Scientist: What surface does this minibinder cover on its target, a NUDIX domain-containing protein from Cytophagales?

The target sequence is: MEESVQNIYGHRLRIRACGICIEDNTILMVNHLGITPHHFWAPPGGGIEFGESAPDCLIREFKEETGLDIEVCDFLFGCEFMKHPLHAIELFFQVKMVGGVLKKGTDPESGEDQIIKDVAFIGWKQLDELKSEEIHGIFQIPKEKCEISQLRGYFKL

The 70-residue starting binder is: SSEEEQEENKQFFRKLFLARAKINEIPEAEAKEIFDYLINAMQPDSFQDYYYFYLFSKRLLREIRRARQQ

Predicted complex (target, then binder):
């Protein structure tokens, strides 16, 4: 293992853009760890590339992960994950679906050991039934999970 | 989470990491060394920890492949 791996991975701050998409009393969520036996549900999003704005990142990531076309609306809140050697800041924007067809995501880079992402609009009651360790920590911050789009501030996870 | 649950999670994510490394044409022996280094440095102990670990590992492995193709 070379110093180049440590330089690329360790001591790097990564900034992600994430979207809160609420339609008809449901929220769009992605299962990033596969369908079974392990799942972790989080809003769609991804890492901002050098030279790419956060809104452009969201538009790209939503199309890739969910098949949806979106309009990026207000900035809502940020959160920070710090556990050496990982350091991430996530910026959450409200987004509005404006087109496209929701599709189950596949990771085209996964090949033969493909991990199938699941993508769904989830109702608030269904979301409340998930174990807290199976959902992004931002949903523990508001008094009620349905208030996530009203959350403002900067939070350490 | 119990020690048994944490070990099961680690082995699950080791499998995912090695599969991703194969896609990025990283030799298995090297991928195992990278995984062991990262896990020992991070000591993930929750699904949220592993969520970020996996997201960053995918990017890391892709960046290594790209650097070697230059």
């Amino acid at each position: 293992m070379e110093e180049s791996v440590q330089n690329i991975y360790g001591h790097r701050l990564r900034i992600r853009a994430c979207g809160i998409c609420i339609e008809d009393n449901t929220i769009l969520m992605v299962n990033h760890l596969g369908i079974t036996p392990h799942h972790f549900w989080a809003p769609p999003g991804g890492g901002i590339e050098f030279g790419e704005s956060a809104p452009d990142c969201l538009i790209r990531e939503f199309k890739e992960e969910t098949g949806l076309d979106i309009e990026v609306c207000d900035f809502l809140f940020g959160c920070e994950f710090m556990k050496h050697p990982l350091h991430a800041i996530e910026l959450f924007f409200q987004v509005k679906m404006v087109g496209g067809v929701l599709k189950k995501g596949t990771d085209p880079e996964s090949g033969e050991d493909q991990i199938i992402k699941d993508v769904a609009f989830i109702g608030w009651k269904q979301l409340d039934e998930l174990k807290s360790e199976e959902i992004h920590g931002i949903f523990q911050i508001p008094k009620e999970k349905c208030e996530i789009s009203q959350l403002r501030g900067y939070f350490k996870l | 989470s119990s020690e048994e649950e944490q070990e099961e999670n680690k082995q699950f994510f080791r499998k995912l990491f090695l599969a991703r490394a194969k896609i990025n044409e990283i030799p298995e022996a090297e991928a195992k060394e990278i995984f062991d280094y990262l896990i020992n440095a991070m000591q993930p102990d929750s699904f949220q920890d592993y969520y970020y670990f996996y997201l960053f590992s995918k990017r890391l492995l892709r960046e290594i492949r790209r650097a070697r193709q230059q």

Colleague: It covers a set of strands bearing both hydrophobic and charged side chains, the loops around them, and the target's N-terminal helix. The binder's third helix lies across the strands, while its first reaches the loops and its second meets that N-terminal helix. All the complexes here are models, and the outcomes drawn from them are predictions, not measurements. Each mutant is compared with the reference, meaning the best design so far.

Scientist: What happens with L55W/F56A, in the third helix?

Colleague: The pair is predicted to be harmless, with no gain, so the start remains the reference. L55 only grazes the target, whereas tryptophan lies against target R14 and R16. Alanine at 56 keeps target Y9, R14 and L86 but loses H87 and A88. Added contact at one position may offset the loss at the other.

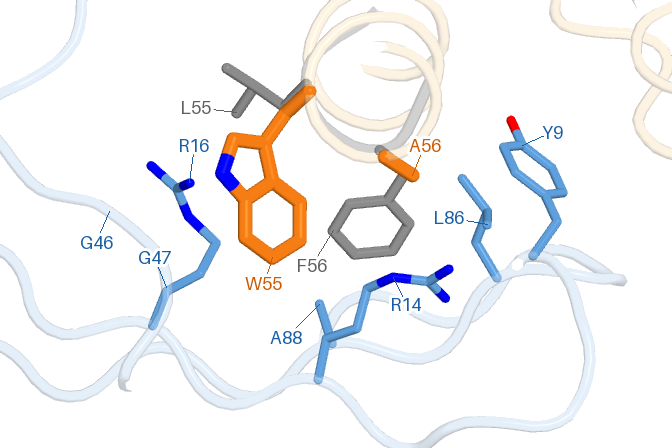
L55W/F56A is shown near target Y9, R14, R16 and L86, with old side chains gray, new ones orange and target residues blue. These views use one predicted model apiece and draw its polar contacts as dashes; the text follows the consensus of the predictions, so the two can differ.

Scientist: And F56H/K58F?

Colleague: That mutant is predicted to be harmful and is set aside. Histidine loses the phenylalanine's contact with target Y9 and H87. F58 removes a positive charge near target K117, but finds no steady partner. Either substitution could be responsible.

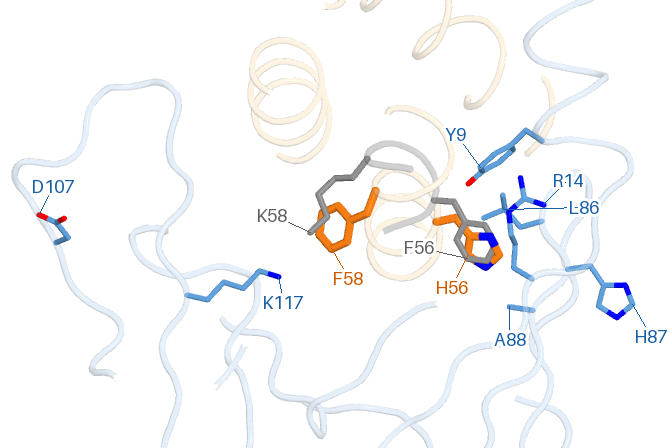
F56H/K58F appears with target Y9, R14, L86 and K117.

Scientist: What about L60A, farther along that helix?

Colleague: It is predicted to be helpful and becomes the reference. Leucine touches V5, I8 and Y9 on the target's N-terminal helix, and alanine keeps only Y9. However, binder S57 gains a hydrogen bond to target Y9, and binder D49 and L55 settle against target F81 and R16, respectively. A smaller side chain may let the helix seat better.

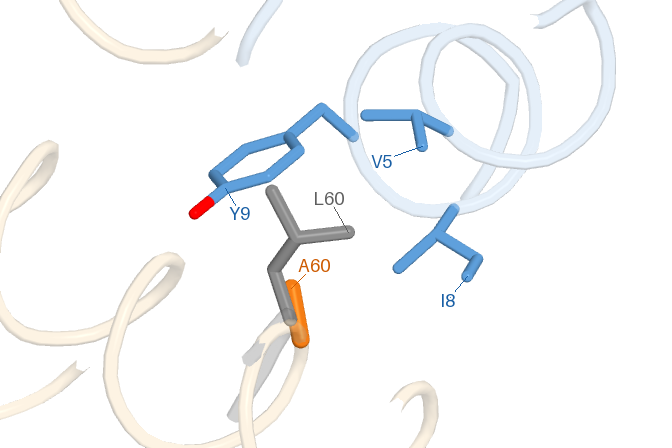
L60A is drawn beside target V5, I8 and Y9.

Scientist: How does F12T, in the first helix, fare?

Colleague: It is predicted to be very helpful, and joins L60A in the reference. Phenylalanine contacts target L33, I35 and H38, while threonine rests against T36 and P37. Binder F13 gains a backbone-to-backbone hydrogen bond with target I35, and binder E5 bonds to target H38, although the S57 bond is lost. Removing the bulky ring plausibly lets this target loop come close enough to pair backbones.

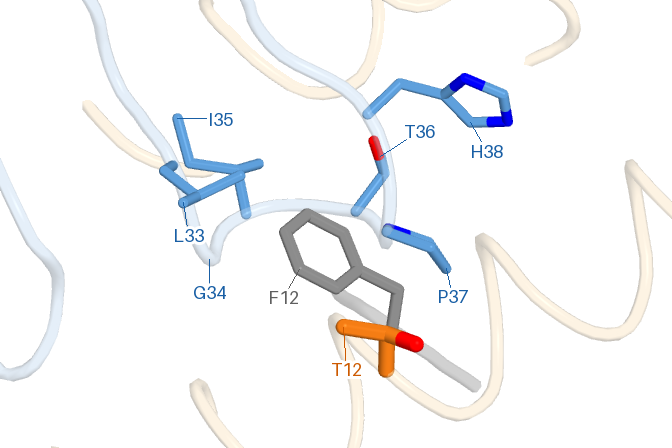
F12T is shown with the target segment from L33 to H38.

Scientist: What does D45Y do in the loop before the third helix?

Colleague: This substitution is predicted to be harmless, and the reference stays. Aspartate forms a salt bridge with target K83, which tyrosine merely brushes. Binder D49 also pairs with that lysine, which may make the bridge dispensable.

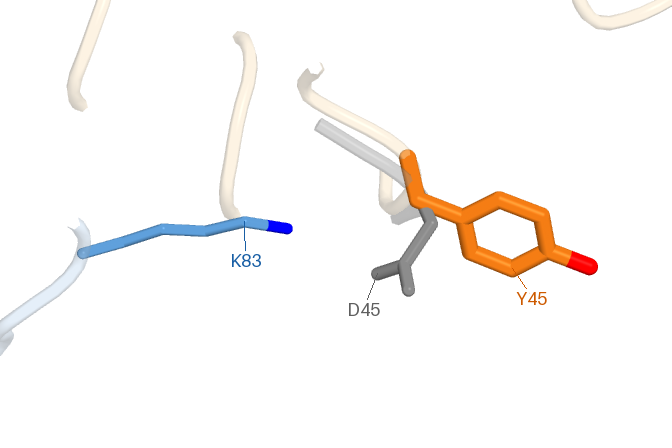
D45Y appears beside target K83.

Scientist: And Y52E/F56A?

Colleague: Together they are predicted to be harmless, but are not kept. Binder Y52 lies over the strands, touching target F81, A88, E90 and L157 and hydrogen bonding to E90 and H136. Glutamate retains F81 and gains a salt bridge to target R14, perhaps compensating for the lost bonds and the like charge of nearby E90. A56 holds on to only target R14 and L86.

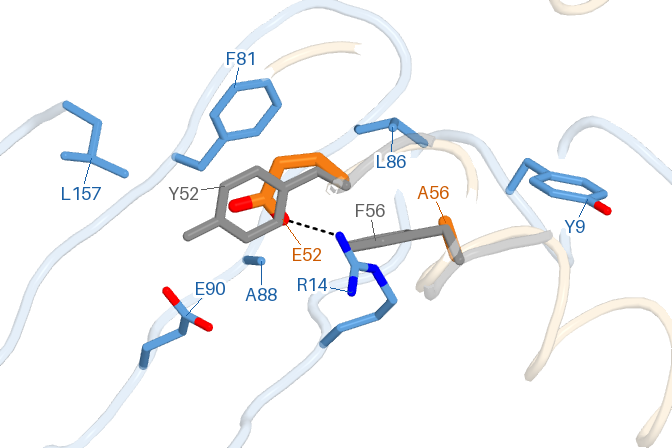
Y52E/F56A is drawn among target R14, F81, L86 and E90.

Scientist: What about D45H?

Colleague: Histidine is predicted to be harmless, leaving the reference unchanged. Like tyrosine, it trades the salt bridge with target K83 for a glancing contact, again suggesting that this bridge contributes little.

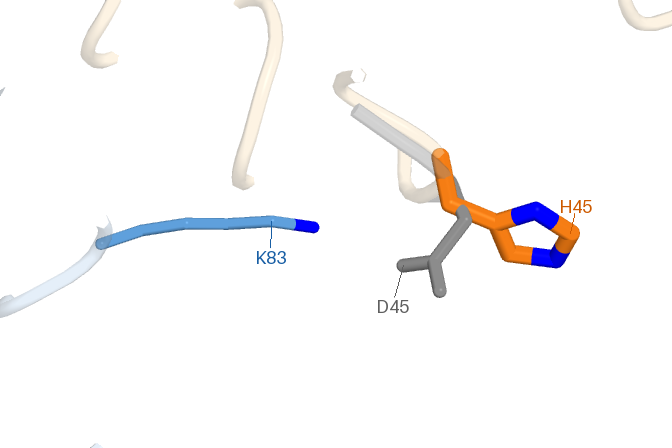
D45H is shown next to target K83.

Scientist: How does Y52L fare?

Colleague: It is predicted to be very harmful and is dropped. Leucine touches target F81 and L86 but cannot hydrogen bond to E90 or H136. Other bonds disappear too, from binder Y51 to target R16 and from the first helix to target I35 and H38. Since glutamate is tolerated alongside F56A, the likely problem is a purely hydrophobic group in a partly polar site.

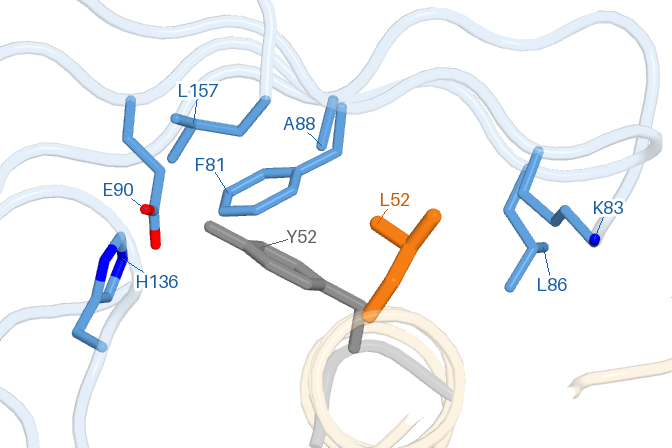
Y52L appears with target F81, L86, E90 and H136.

Scientist: What does R59P do?

Colleague: The prediction is that it is harmless, so the reference stands. Proline keeps arginine's contact with target R14 without placing a positive charge beside it, and binder R62 gains a salt bridge to target E112. Better electrostatics may balance proline's usual cost in a helix.

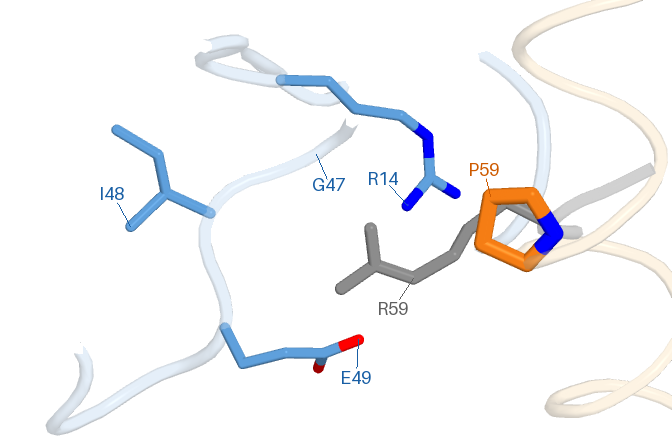
R59P is drawn near target R14, I48 and E49.

Scientist: And P44D/Y54M?

Colleague: This pair is predicted to be harmful and is left behind. In the binder's loop, P44 hardly reaches target K83, and aspartate has no lasting contact. On the third helix, Y54 spans target I35 and I115, while methionine keeps only I35. Binder M42 also loses target F81 and K83. Lost aromatic packing or a looser loop could explain it, but the two are not separated.

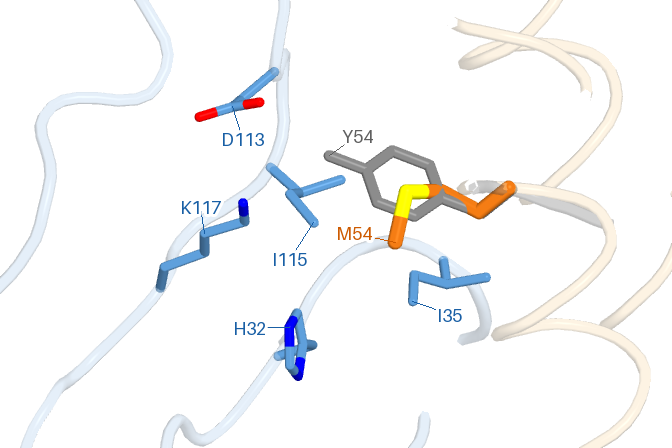
Y54M is shown with target H32, I35 and I115.

Scientist: What about Q48M?

Colleague: Methionine is predicted to be harmless, without displacing the reference. Glutamine touches target F40 and hydrogen bonds to the backbone of G137. Methionine gives up that bond but nestles against target F40, H136 and G137, apparently an even trade.

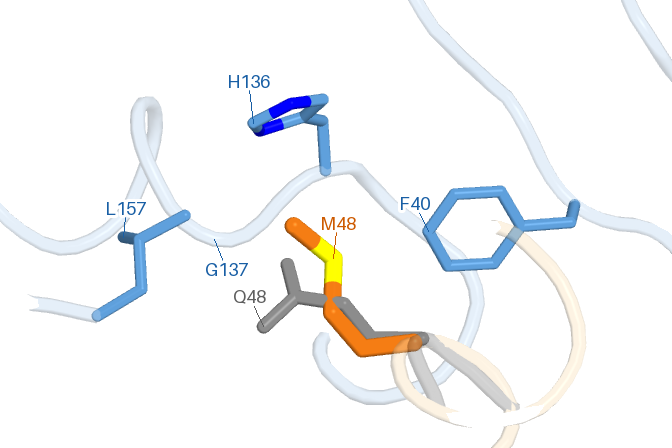
Q48M appears among target F40, H136 and G137.

Scientist: How does I23A/F53L turn out?

Colleague: It is predicted to be harmless and is not carried forward. Alanine in the first helix loses isoleucine's contact with target Q114, and position 53 switches from target Y9 to L86. Neither original contact seems essential.

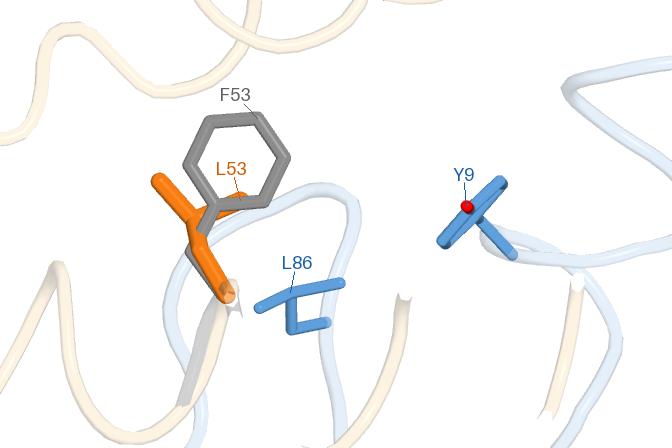
F53L is drawn with target Y9 and L86.

Scientist: And K58R/A60G?

Colleague: These are predicted to be harmless, so the reference holds. At 58, the salt bridge moves from target D113 to D107, with the like charge of target K117 still close. Glycine only skims target Y9, which alanine rests against. That fits the idea that position 60 needs little bulk.

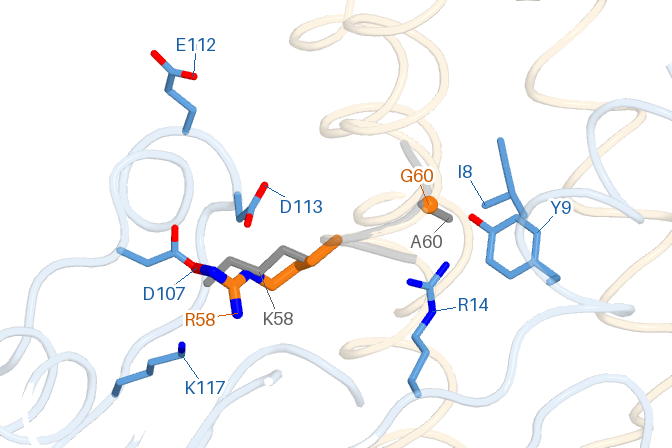
K58R/A60G is shown near target Y9, D107, D113 and K117.

Scientist: What does Y52Q do?

Colleague: Glutamine is predicted to be harmless, though tyrosine stays in the reference. It keeps contact with target F81 and the hydrogen bond to E90, while losing A88, L157 and the bond to H136. Taken with glutamate and leucine, this suggests that a polar tip matters more here than a ring.

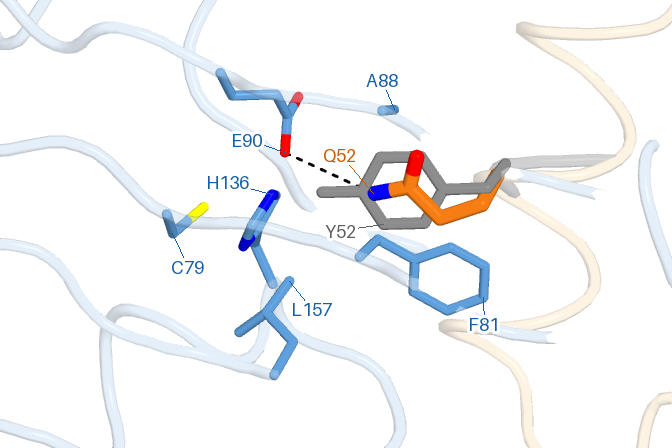
Y52Q appears with target F81, E90 and H136.

Scientist: What about F47P/Q48G, at the start of the third helix?

Colleague: The mutant is predicted to be harmless and is not adopted. F47 contacts target H38, F40, E133 and E134, of which proline keeps H38 and E133. Glycine loses glutamine's bond to target G137. The contacts do not explain why these losses cost so little.

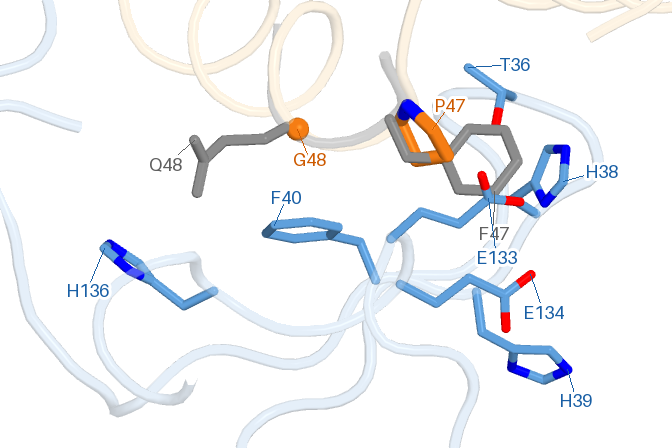
F47P/Q48G is drawn beside target H38, F40, E133 and E134.

Scientist: And F47A?

Colleague: Alanine is predicted to be harmless too, with no change of reference. Of the ring's partners, only target F40 remains. New contacts from binder E33 and Y37 to target M1 and V5 may compensate, or the ring may simply be unnecessary.

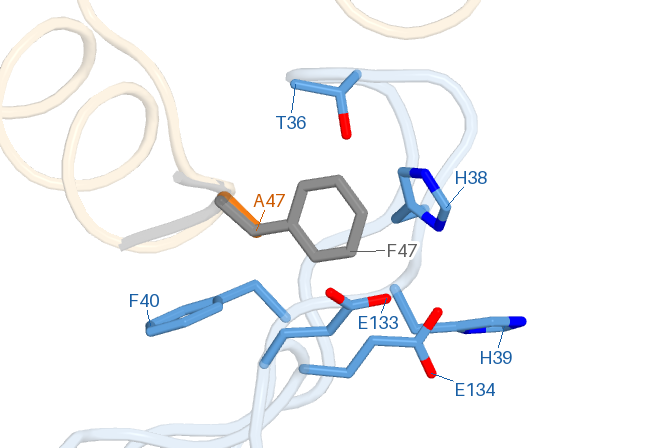
F47A is shown with target H38, F40 and E133.

Scientist: How does R20M/F47L fare?

Colleague: The pair is predicted to be helpful and enters the reference. In the first helix, methionine keeps arginine's contact with target Q114 but loses its bond to the backbone of E112. Leucine retains the partners of F47 and adds target T36. Binder Y54 gains a hydrogen bond to the backbone of target D113, and binder R62 a salt bridge to target E112. The target's loops may fit better, though neither substitution can be credited alone.

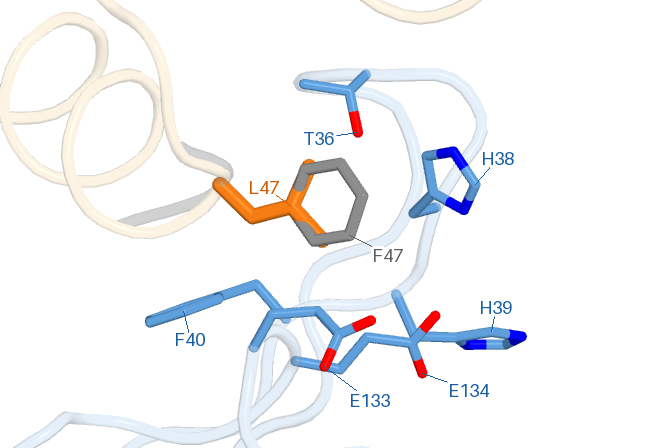
F47L appears among target T36, H38, F40, E133 and E134.

Scientist: Which design is best overall?

Colleague: The one carrying F12T/R20M/F47L/L60A, which is predicted to be far better than the start and has a confidently modeled interface.

Its sequence is: SSEEEQEENKQTFRKLFLAMAKINEIPEAEAKEIFDYLINAMQPDSLQDYYYFYLFSKRALREIRRARQQ

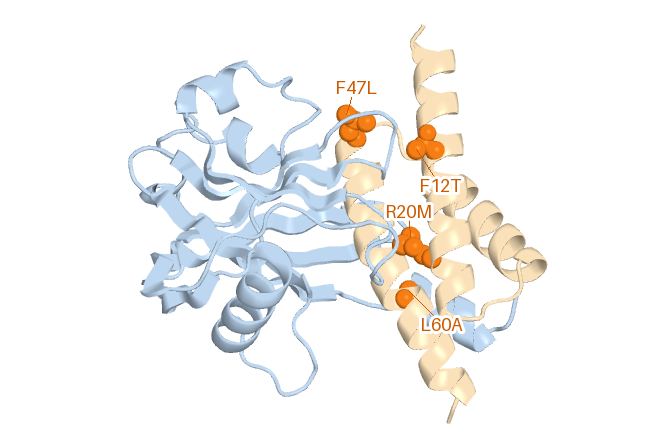
The final complex has the target in pale blue and the binder in pale orange, with side chains that differ from the start as orange spheres.

Scientist: So what does this target want from a binder?

Colleague: The predictions favor a third helix that combines packing with hydrogen bonds across the strands. Binder Y51 bonds to target R16, binder Y52 meets target F81, E90 and H136, and binder Y54 spans target I35 and I115. Position 52 appears to need a polar tip, as in tyrosine or glutamine. Around this center, hydrophobic binder residues I34, L38 and M42 cover the target's N-terminal helix and the patch near F81, while K58, R62 and E63 supply salt bridges, though most of these are not varied.

The predictions also favor small side chains at binder positions 12 and 60, with threonine beside the target's I35 to H38 loop and alanine against target Y9. Methionine at 20 and leucine at 47 are favored as a pair. Binder positions 45, 47, 48 and 59 tolerate change, and 56 accepts alanine in the combinations tried. The models argue against bulky residues at 12 and 60, leucine at 52, and the combinations F56H/K58F and P44D/Y54M.